Fitting an antibody Fv to a DUF5615 domain-containing protein

How can a binder cover exposed greasy side chains while satisfying the charges and backbone groups between them? That was the problem posed by this site on a bacterial DUF5615 domain-containing protein, where tryptophans and aliphatic residues lay among glutamates, glutamines, an arginine and a glycine-rich loop. All structures and binding outcomes here were computed, and none was measured.

Target sequence: MKILFDEDVPWKLFRWFPHHDVQSVVGREWGGVKNGALLQLIEQEGFDVFLTGDKNMSDQQRLSGRPFAVLVLSAINWPVIRPHVSKRVAAIESSGPGTVTVVECGEFQKRRR

Starting Fv: VH: EVQLQQSGPELVKPGASVKMSCKASGYISDDVYYHWVKQKPGQGLEWIGYIYVATDITKYNEKFKGKATLTSDKSSSTAYMELSSLTSEDSAVYYCAREYLDRYWGQGTLVTVSA VL: DIVMTQSPATLSVTPGDRVSLSCRASQSIGISLHWYRQKSHESPRLLIKYANILISGIPSRFSGSGSGSDFTLSINSVEPEDVGVYYCQNTYKSLVTFGSGTKLEIK

Structure prediction before any mutation:
């Protein structure tokens, strides 16, 4: 798959996707491109997955029908997200076009009895 | 501030090869693209290709496949281009340009192919 | 192959003039169009990325417009330091092509 990391995604994460083509908004110089135009570039350049920490990207209605999936990370701090890397890999590999998925990583979870 | 320092001018004979370098200074990341661009005297800009340092993936203008070879060395923050089987048509200034946050250009490397 | 056609080839102006430089793609390239200026004996310098995003440090008299196949670089009030050759650059689908350039001169 061809995967794009948003600016706020820790670049260190790319090493967990050795069999995928991982690129970033930073490496592409897409900084300053507004969200509507960013989505157009993602589609134009043939990405399958867009990984972001921007919770505003969780609007399924805006993203429905696009040929790529959006995964929204619940946290972006590397120490917080590192223990959950296997979940992100699985979510990306199971994602489908036009879907928006929030990937929970590093939230403080209350104990339940 | 990032600066790109390219290697010095080259005077070479037809049929030879030349390898030039493009060294980045400042903050270093492997999430970078190095593009190479040819400009013959008094002419326009011609894209040769790029290398993505994180993966060593390259993409070439079809015209330069077999002519140019792009490599990089992460430990020295240096990108390289080798031109093979040189002819007078290869006499030009060659620029490197780095894509990372902003776009930066090197000063150019003059290659002169003379019999 | 996407061909980028720039017009005019040469533009001679008086300081203070408003100018427009045209770049046309042979097929739609969305917003994947960028503008450079190259002064004599210098490396190219990026002015505008993605049709209309002004690069930091470039004067506000520069602006870009267009999408699809027709693009324009505008200089609201030309200054003497604006002389040089202006290139448009296509990066659609990660393949790069440059236009032939427009030379801007002061009368």
């Amino acid at each position: 798959m061809k995967i794009l990391f948003d600016e706020d995604v820790p670049w260190k994460l790319f090493r967990w996707f050795p069999h995928h083509d991982v690129q970033s908004v930073v490496g592409r110089e897409w900084g300053g491109v507004k969200n509507g135009a960013l989505l157009q570039l993602i589609e134009q350049e043939g990405f399958d997955v867009f990984l972001t920490g921007d919770k505003n990207m969780s609007d399924q209605q805006r993203l429905s029908g696009r040929p790529f999936a959006v995964l929204v990370l619940s946290a972006i701090n590397w120490p917080v997200i590192r223990p959950h890397v296997s979940k992100r890999v699985a979510a990306i590999e199971s994602s489908g076009p036009g879907t928006v998925t929030v990937v929970e990583c590093g939230e403080f979870q209350k104990r339940r009895r | 501030e990032v600066q790109l320092q390219q290697s010095g001018p080259e005077l070479v004979k037809p049929g030879a090869s030349v390898k030039m370098s493009c060294k980045a200074s400042g903050y270093i990341s492997d999430d970078v693209y190095y593009h190479w661009v040819k400009q013959k005297p008094g002419q326009g800009l011609e894209w040769i290709g790029y290398i993505y340092v994180a993966t060593d993936i390259t993409k070439y203008n079809e015209k330069f496949k077999g002519k140019a070879t792009l490599t990089s060395d992460k430990s020295s923050s240096t990108a390289y281009m080798e031109l093979s089987s040189l002819t007078s048509e290869d006499s030009a200034v060659y620029y490197c340009a780095r894509e990372y946050l902003d776009r930066y250009w090197g000063q150019g490397t003059l290659v002169t192919v003379s019999a | 192959d996407i061909v980028m056609t720039q017009s005019p080839a040469t533009l001679s102006v008086t300081p203070g003039d408003r100018v427009s430089l045209s770049c046309r793609a042979s097929q739609s390239i969305g917003i994947s169009l960028h503008w450079y200026r190259q002064k004599s004996h210098e490396s190219p310098r990026l002015l505008i990325k993605y049709a209309n995003i002004l690069i930091s440090g470039i004067p506000s008299r520069f602006s870009g417009s267009g999408s699809g196949s027709d693009f324009t670089l505008s200089i609201n009030s030309v200054e003497p330091e604006d002389v040089g050759v202006y290139y448009c650059q296509n990066t659609y689908k990660s393949l790069v092509t440059f236009g032939s350039g427009t030379k801007l001169e002061i009368k």

Numbering is sequential along each chain, not by an antibody scheme. Binder residues carry VH or VL, and unprefixed residues are the target's. Each candidate was made from, and compared with, the best design so far, called the template.

1. The first candidate combined VH Y52F with VL I31M/S32M. The original residues rested on W11, rested on L41 and hydrogen-bonded to Q44, respectively. With these replacements, binding was expected to fall sharply. No reliable pose emerged, leaving the cause uncertain, although methionine could not have reproduced the serine's hydroxyl bond.

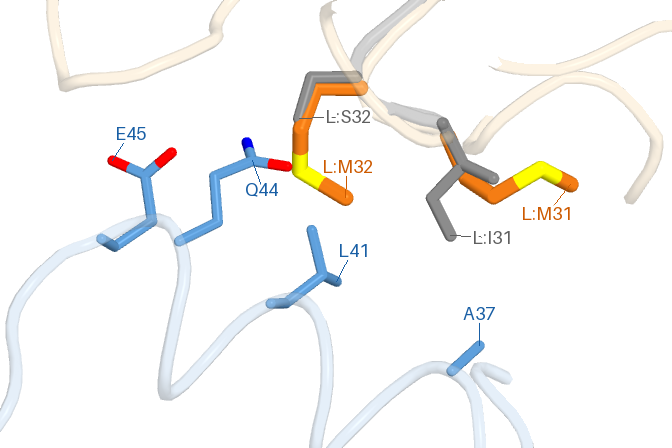
VL I31M/S32M overlaid on the template's pose near L41, Q44 and E45, with old side chains gray, new ones orange and target residues blue. Dashes in these pictures mark polar contacts in a single prediction; the description keeps to bonds found in a majority of the models.

2. VH Y100V/R103W came with VL K93R. VH Y100 lay against V26, VH R103 formed a salt bridge with E29, and the VL K93 backbone bonded to E45. Predicted binding went far down, and the complex could not be placed with confidence. Removing the positive partner of E29 was a plausible cause, especially with VH E99 also near that acid.

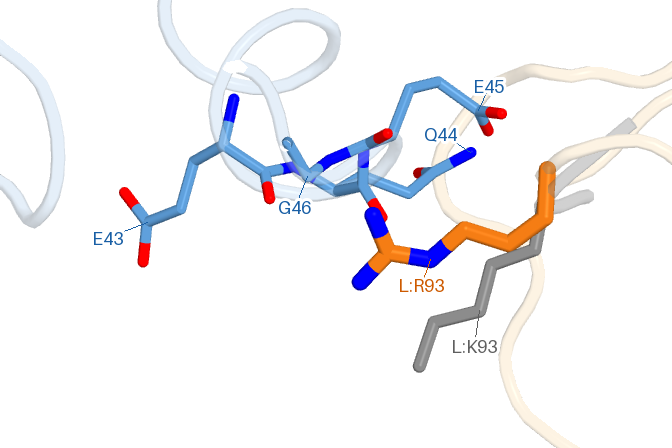
VL K93R overlaid on the template's pose near Q44 and E45.

3. VH Y100H and VL K93R replaced the ring on V26 and the lysine whose backbone bonded to E45. The binder appeared in the model to hold the target more tightly, and this became the template. Both contacts persisted, so they did not explain the gain. The result did suggest that VL K93R had not been the main problem in candidate 2.

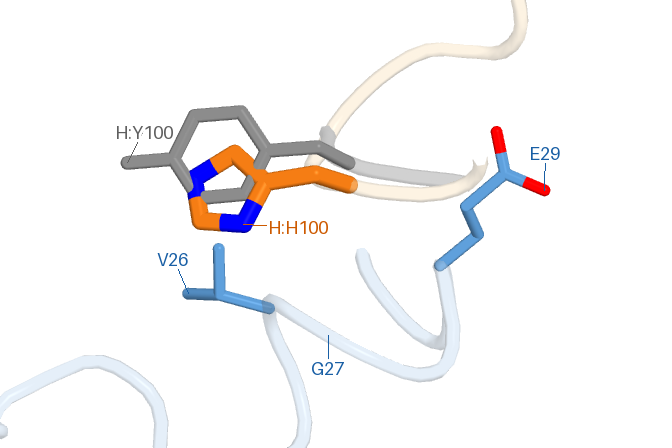
VH Y100H beside V26, G27 and E29.

4. VH D31R was paired with VL S32H. The aspartate touched W11 and hydrogen-bonded to S24 and the G27 backbone, while the serine bonded to Q44. The predicted outcome was a much looser binder, with no dependable pose. Arginine's bulky positive tip may have fitted poorly beside W11, or histidine may have crowded Q44.

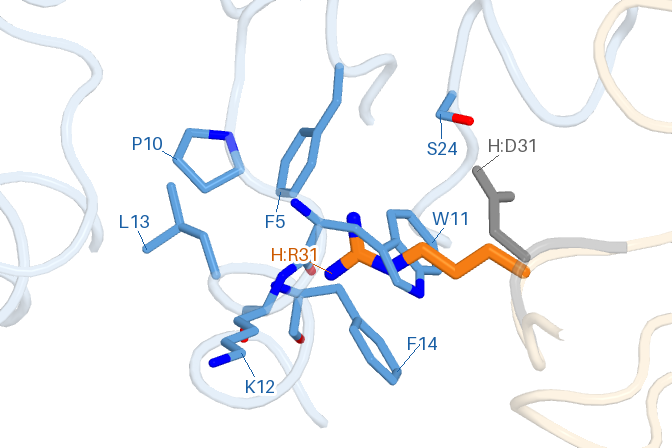
VH D31R overlaid on the template's pose near W11, F14 and S24.

5. VH D31V/D102G accompanied VL K49H. VH D31 held W11, S24 and G27, VH D102 grazed E29, and the framework residue VL K49 bonded to the backbone of E29 and G31. These replacements left a weaker predicted binder. The valine met W11 and F14, the glycine made no lasting contact, and the histidine merely leaned on E29. Hydrogen bonds had probably been surrendered for too little packing.

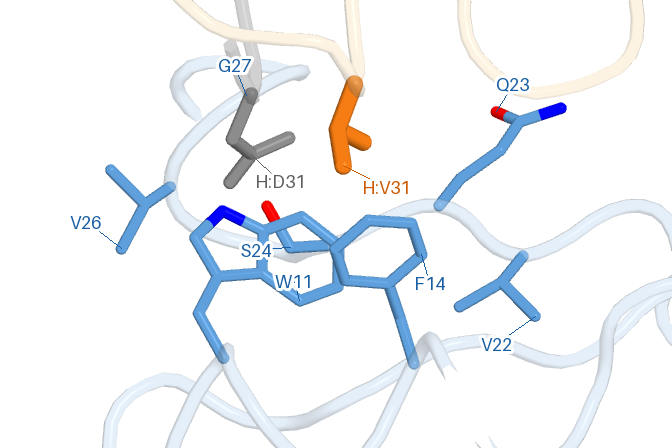
VH D31V among W11, F14, S24 and G27.

6. VH Y33W/H100S came with VL S94D. VH Y33 bonded to Q23 and covered G27, VH H100 touched V26, and VL S94 bonded to R28 and E45. With these in place, the modelled target was engaged about as well as before, and the template stayed. The tryptophan spread over Q23, G27 and R28, and the new serine's backbone bonded to E29. The aspartate formed a salt bridge with R28 but sat near negative E45, so gains and costs may have cancelled.

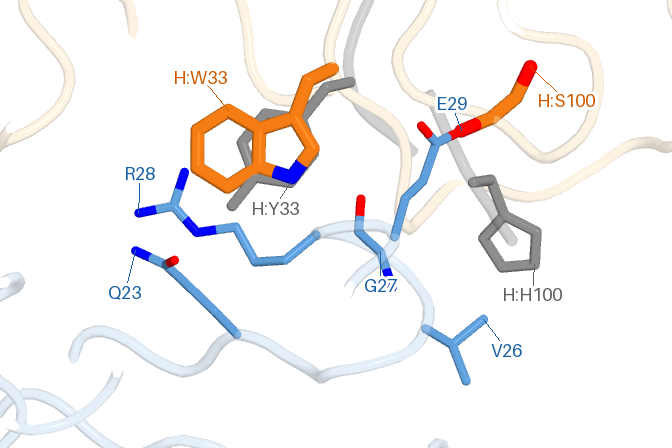
VH Y33W/H100S along Q23, G27, R28 and E29.

7. VL I31Y/I53T changed two isoleucines, the first on L41 and the second on G32 and V33. Binding was expected to decrease steeply, and no credible pose was found. A large ring and a small polar side chain may both have been poor substitutes on this aliphatic patch.

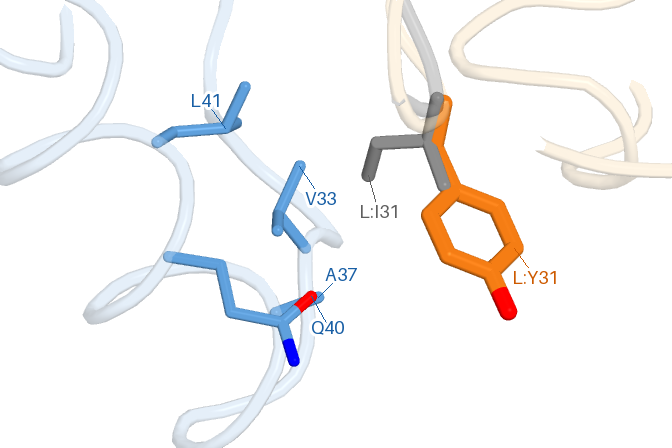
VL I31Y overlaid on the template's pose near V33, A37 and L41.

8. VH Y33W/H100F altered the residue on Q23 and G27 and the one on V26. Predicted binding dropped a long way, without a trustworthy pose. The tryptophan had been tolerated alongside serine in candidate 6, so enlarging both rings together may have crowded this stretch in this template.

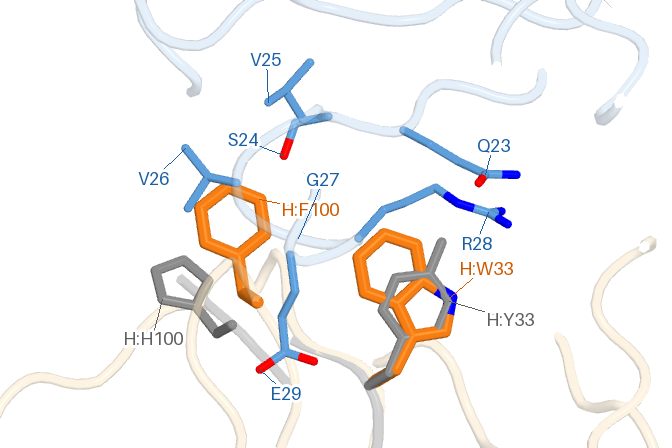
VH Y33W/H100F overlaid on the template's pose along Q23 to E29.

9. VH D30T/D102M joined VL S94D. VH D30 bonded to W11 and touched F14, VH D102 barely reached E29, and VL S94 bonded to R28 and E45. The binder appeared to grip more tightly in the prediction, and all three replacements entered the template. The threonine kept the W11 bond, the methionine had no steady contact, and the aspartate paired with R28. VH H100 shifted from V26 to R28. The salt bridge and the removal of an acid near E29 may both have helped, but neither was tested alone.

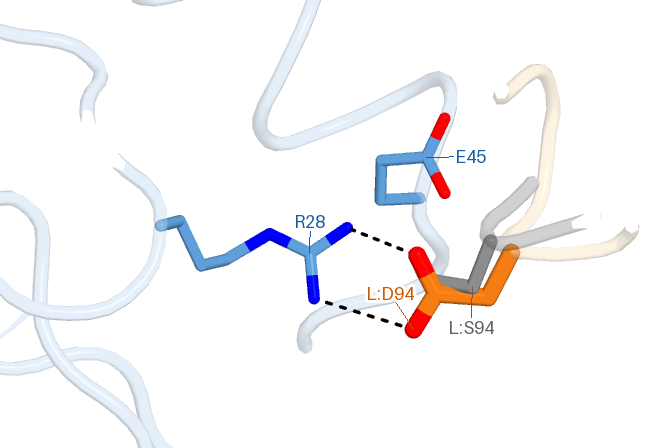
VL S94D with R28 and E45.

10. VL I31V/Y50R/D94T changed the isoleucine on L41, the tyrosine that bonded to W30 and covered W30, V33 and L41, and the acid paired with R28. The computed verdict was far looser binding, with no reliable pose. Putting a charge where an aromatic ring had covered three hydrophobic residues seemed the likeliest cause.

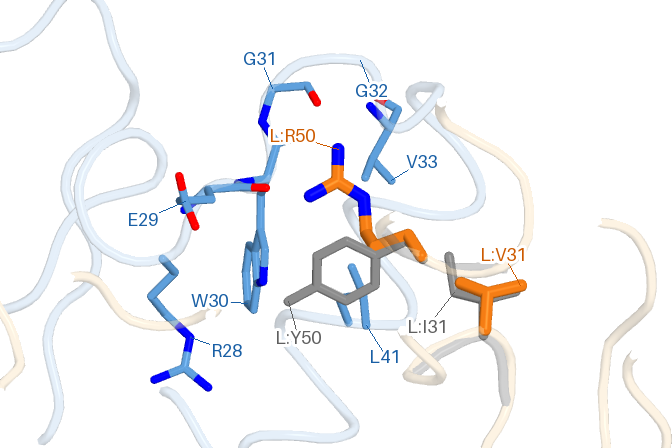
VL I31V/Y50R overlaid on the template's pose near W30, V33 and L41.

11. VH Y33G came with VL I29F/Y50F. VH Y33 bonded to Q23, VL I29 brushed Q44, and VL Y50 both bonded to and packed against W30. The set yielded a weaker binder in the model. The glycine lost contact and VL F29 still only brushed Q44, while VL F50 kept its packing but not the hydrogen bond. The missing VH ring or the missing VL hydroxyl could have accounted for the decline.

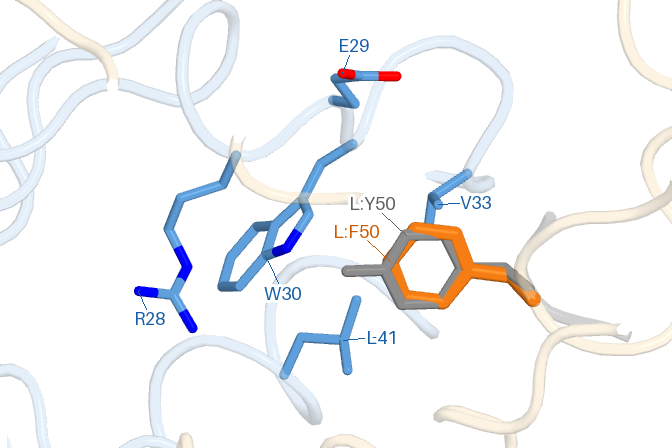
VL Y50F beside W30, V33 and L41.

12. In VL G30Y/S32G/D94N, the outgoing glycine barely met Q44, the serine bonded to it, and the aspartate paired with R28. The target was predicted to be engaged less well than by the template. The tyrosine reached A37, Q40, L41 and Q44, but the new glycine made no steady contact and the asparagine offered R28 only a neutral hydrogen bond. Extra packing apparently did not repay the polar losses.

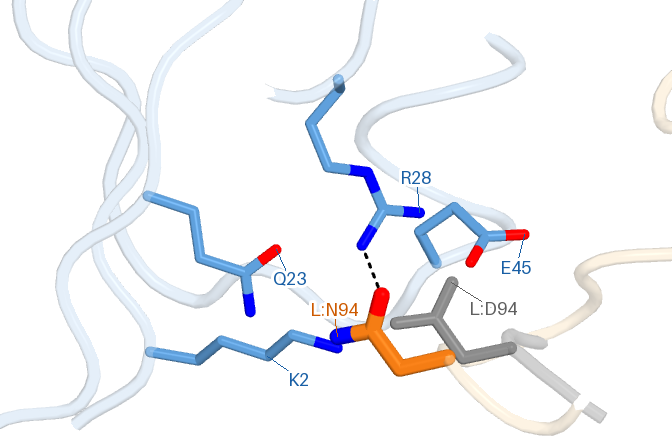
VL D94N near R28 and E45.

13. VH T30D/H100F accompanied VL D94N, replacing residues that bonded to W11, rested on R28 and formed a salt bridge with R28, respectively. Binding was expected to stay about level, and the template was retained. The aspartate kept the W11 bond and touched F14, the phenylalanine lay on R28 with its backbone bonded to E29, and the asparagine bonded to R28. The salt bridge thus seemed dispensable here, perhaps because asparagine also relieved repulsion from E45.

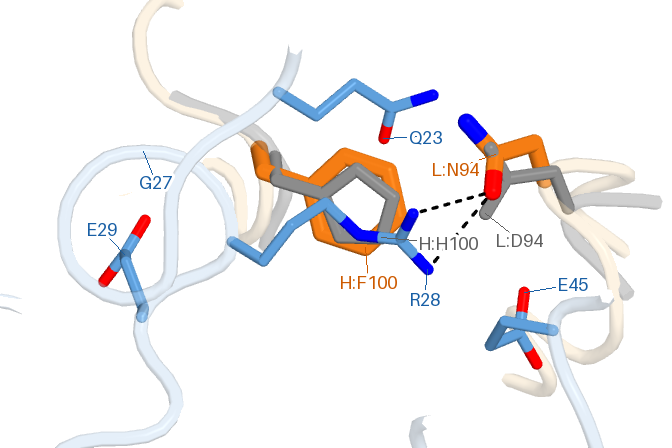
VH H100F and VL D94N around R28, E29 and E45.

14. VH D31V came with VL I53F/Y92W. The aspartate held W11, S24 and G27, the isoleucine covered G32 and V33, and the tyrosine lay on Q44. Modelled binding went down. The valine touched W11 and G27 without hydrogen bonds, and the phenylalanine met only V33, which VL Y50 no longer covered. These losses probably outweighed the tryptophan's added bond to the Q44 backbone.

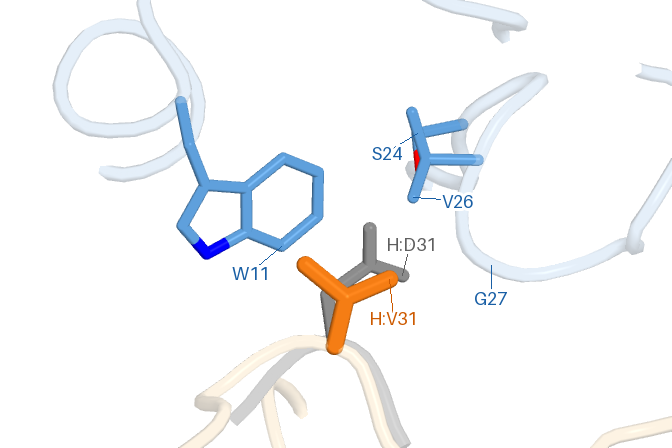
VH D31V near W11, S24, V26 and G27.

15. VH Y52A/R103N joined VL I53Y. VH Y52 bonded to the V22 backbone and rested on Q23, VH R103 paired with E29, and VL I53 covered G32 and V33. The binder appeared less tightly bound in the model. The alanine lost contact, the asparagine kept only a hydrogen bond to E29, and the tyrosine scarcely reached V33. Any of these weakened contacts could have been responsible.

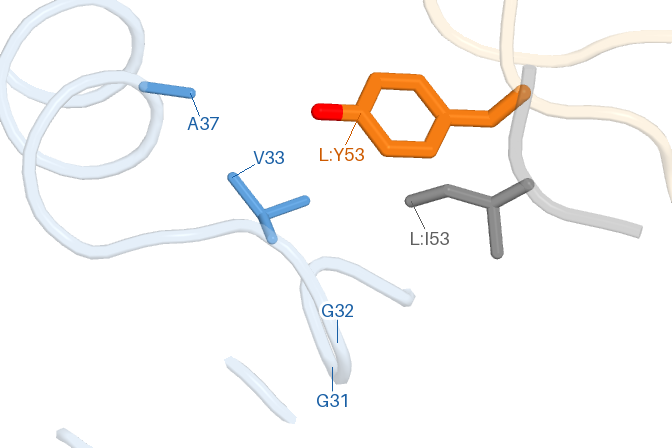
VL I53Y beside G31, G32 and V33.

16. VH Y33W was combined with VL R93G/D94N. The tyrosine bonded to Q23, the arginine to the Q44 backbone and, through its own backbone, to E45, and the aspartate paired with R28. The prediction was a looser binder. The tryptophan covered Q23 and G27, the asparagine bonded to R28, and the glycine kept only the E45 bond. Since the other two replacements had each appeared in level candidates, suspicion fell on losing the arginine.

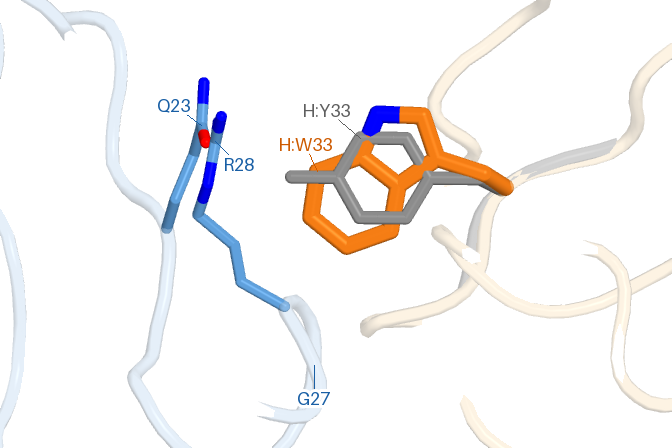
VH Y33W near Q23, G27 and R28.

17. VH T30S/Y52H came with VL S32D. The old residues bonded to W11, the V22 backbone and Q44, respectively. These replacements made for a weaker predicted binder. The serine and aspartate kept their bonds, but the aspartate sat close to E45 and the histidine only skimmed W11 and V22. Charge repulsion and the lost backbone bond were both plausible costs.

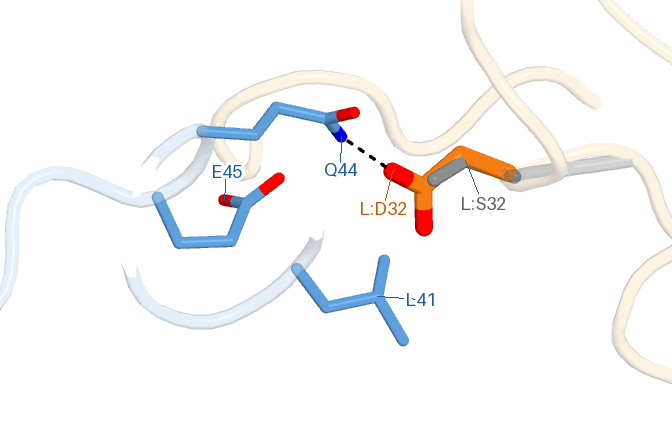
VL S32D near L41, Q44 and E45.

18. VH S29P/D31M/Y33W changed a serine without steady contact, the aspartate on W11, S24 and G27, and the tyrosine bonded to Q23. With these in place, the target was predicted to be engaged better, and the candidate became the template. The methionine lay across W11, S24, V26 and G27, the tryptophan covered Q23, G27 and R28, and VH H100 gained a hydrogen bond to R28. Broad packing may have repaid the lost bonds as the shorter valine had not. The proline made no steady contact but might have stiffened the loop.

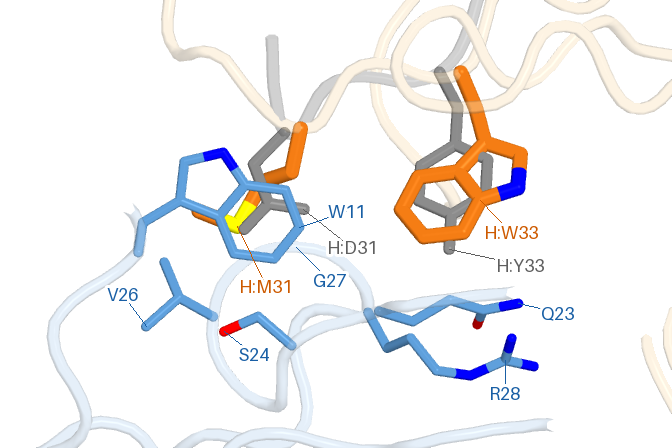
VH D31M/Y33W against W11, Q23, S24, V26, G27 and R28.

Candidate 18 was the best overall, with a confidently modelled interface and far better predicted binding than the start. It carried VH S29P/D30T/D31M/Y33W/Y100H/D102M and VL K93R/S94D.

Final Fv: VH: EVQLQQSGPELVKPGASVKMSCKASGYIPTMVWYHWVKQKPGQGLEWIGYIYVATDITKYNEKFKGKATLTSDKSSSTAYMELSSLTSEDSAVYYCAREHLMRYWGQGTLVTVSA VL: DIVMTQSPATLSVTPGDRVSLSCRASQSIGISLHWYRQKSHESPRLLIKYANILISGIPSRFSGSGSGSDFTLSINSVEPEDVGVYYCQNTYRDLVTFGSGTKLEIK

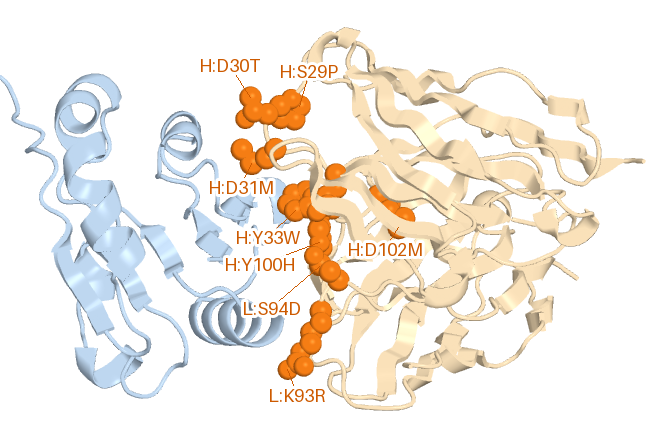
The whole final complex, with the target pale blue, the binder pale orange and side chains that differ from the start as orange spheres.

Replacements always came in groups, so the lessons for single positions remain inferences. On VH, the predictions favored broad packing over W11 and the Q23 to R28 stretch, supplied by methionine at VH 31 and tryptophan at VH 33. They also favored a small hydrogen-bonding residue at VH 30 for W11, tyrosine at VH 52 for the V22 backbone, histidine at VH 100 beside R28 and arginine at VH 103 for E29.

On VL, they favored keeping I31, Y50 and I53 of that chain over the target's W30, V33 and L41, with lysine at VL 49 bonding to the loop backbone. Q44 was best served by serine at VL 32 and arginine at VL 93. Aspartate at VL 94 suited R28, although asparagine could be tolerated.

The predictions argued against arginine at VH 31 or VL 50, valine at VH 31, rings in place of the two VL isoleucines, an acid at VL 32 beside E45, and stripping side chains that held the target's backbone.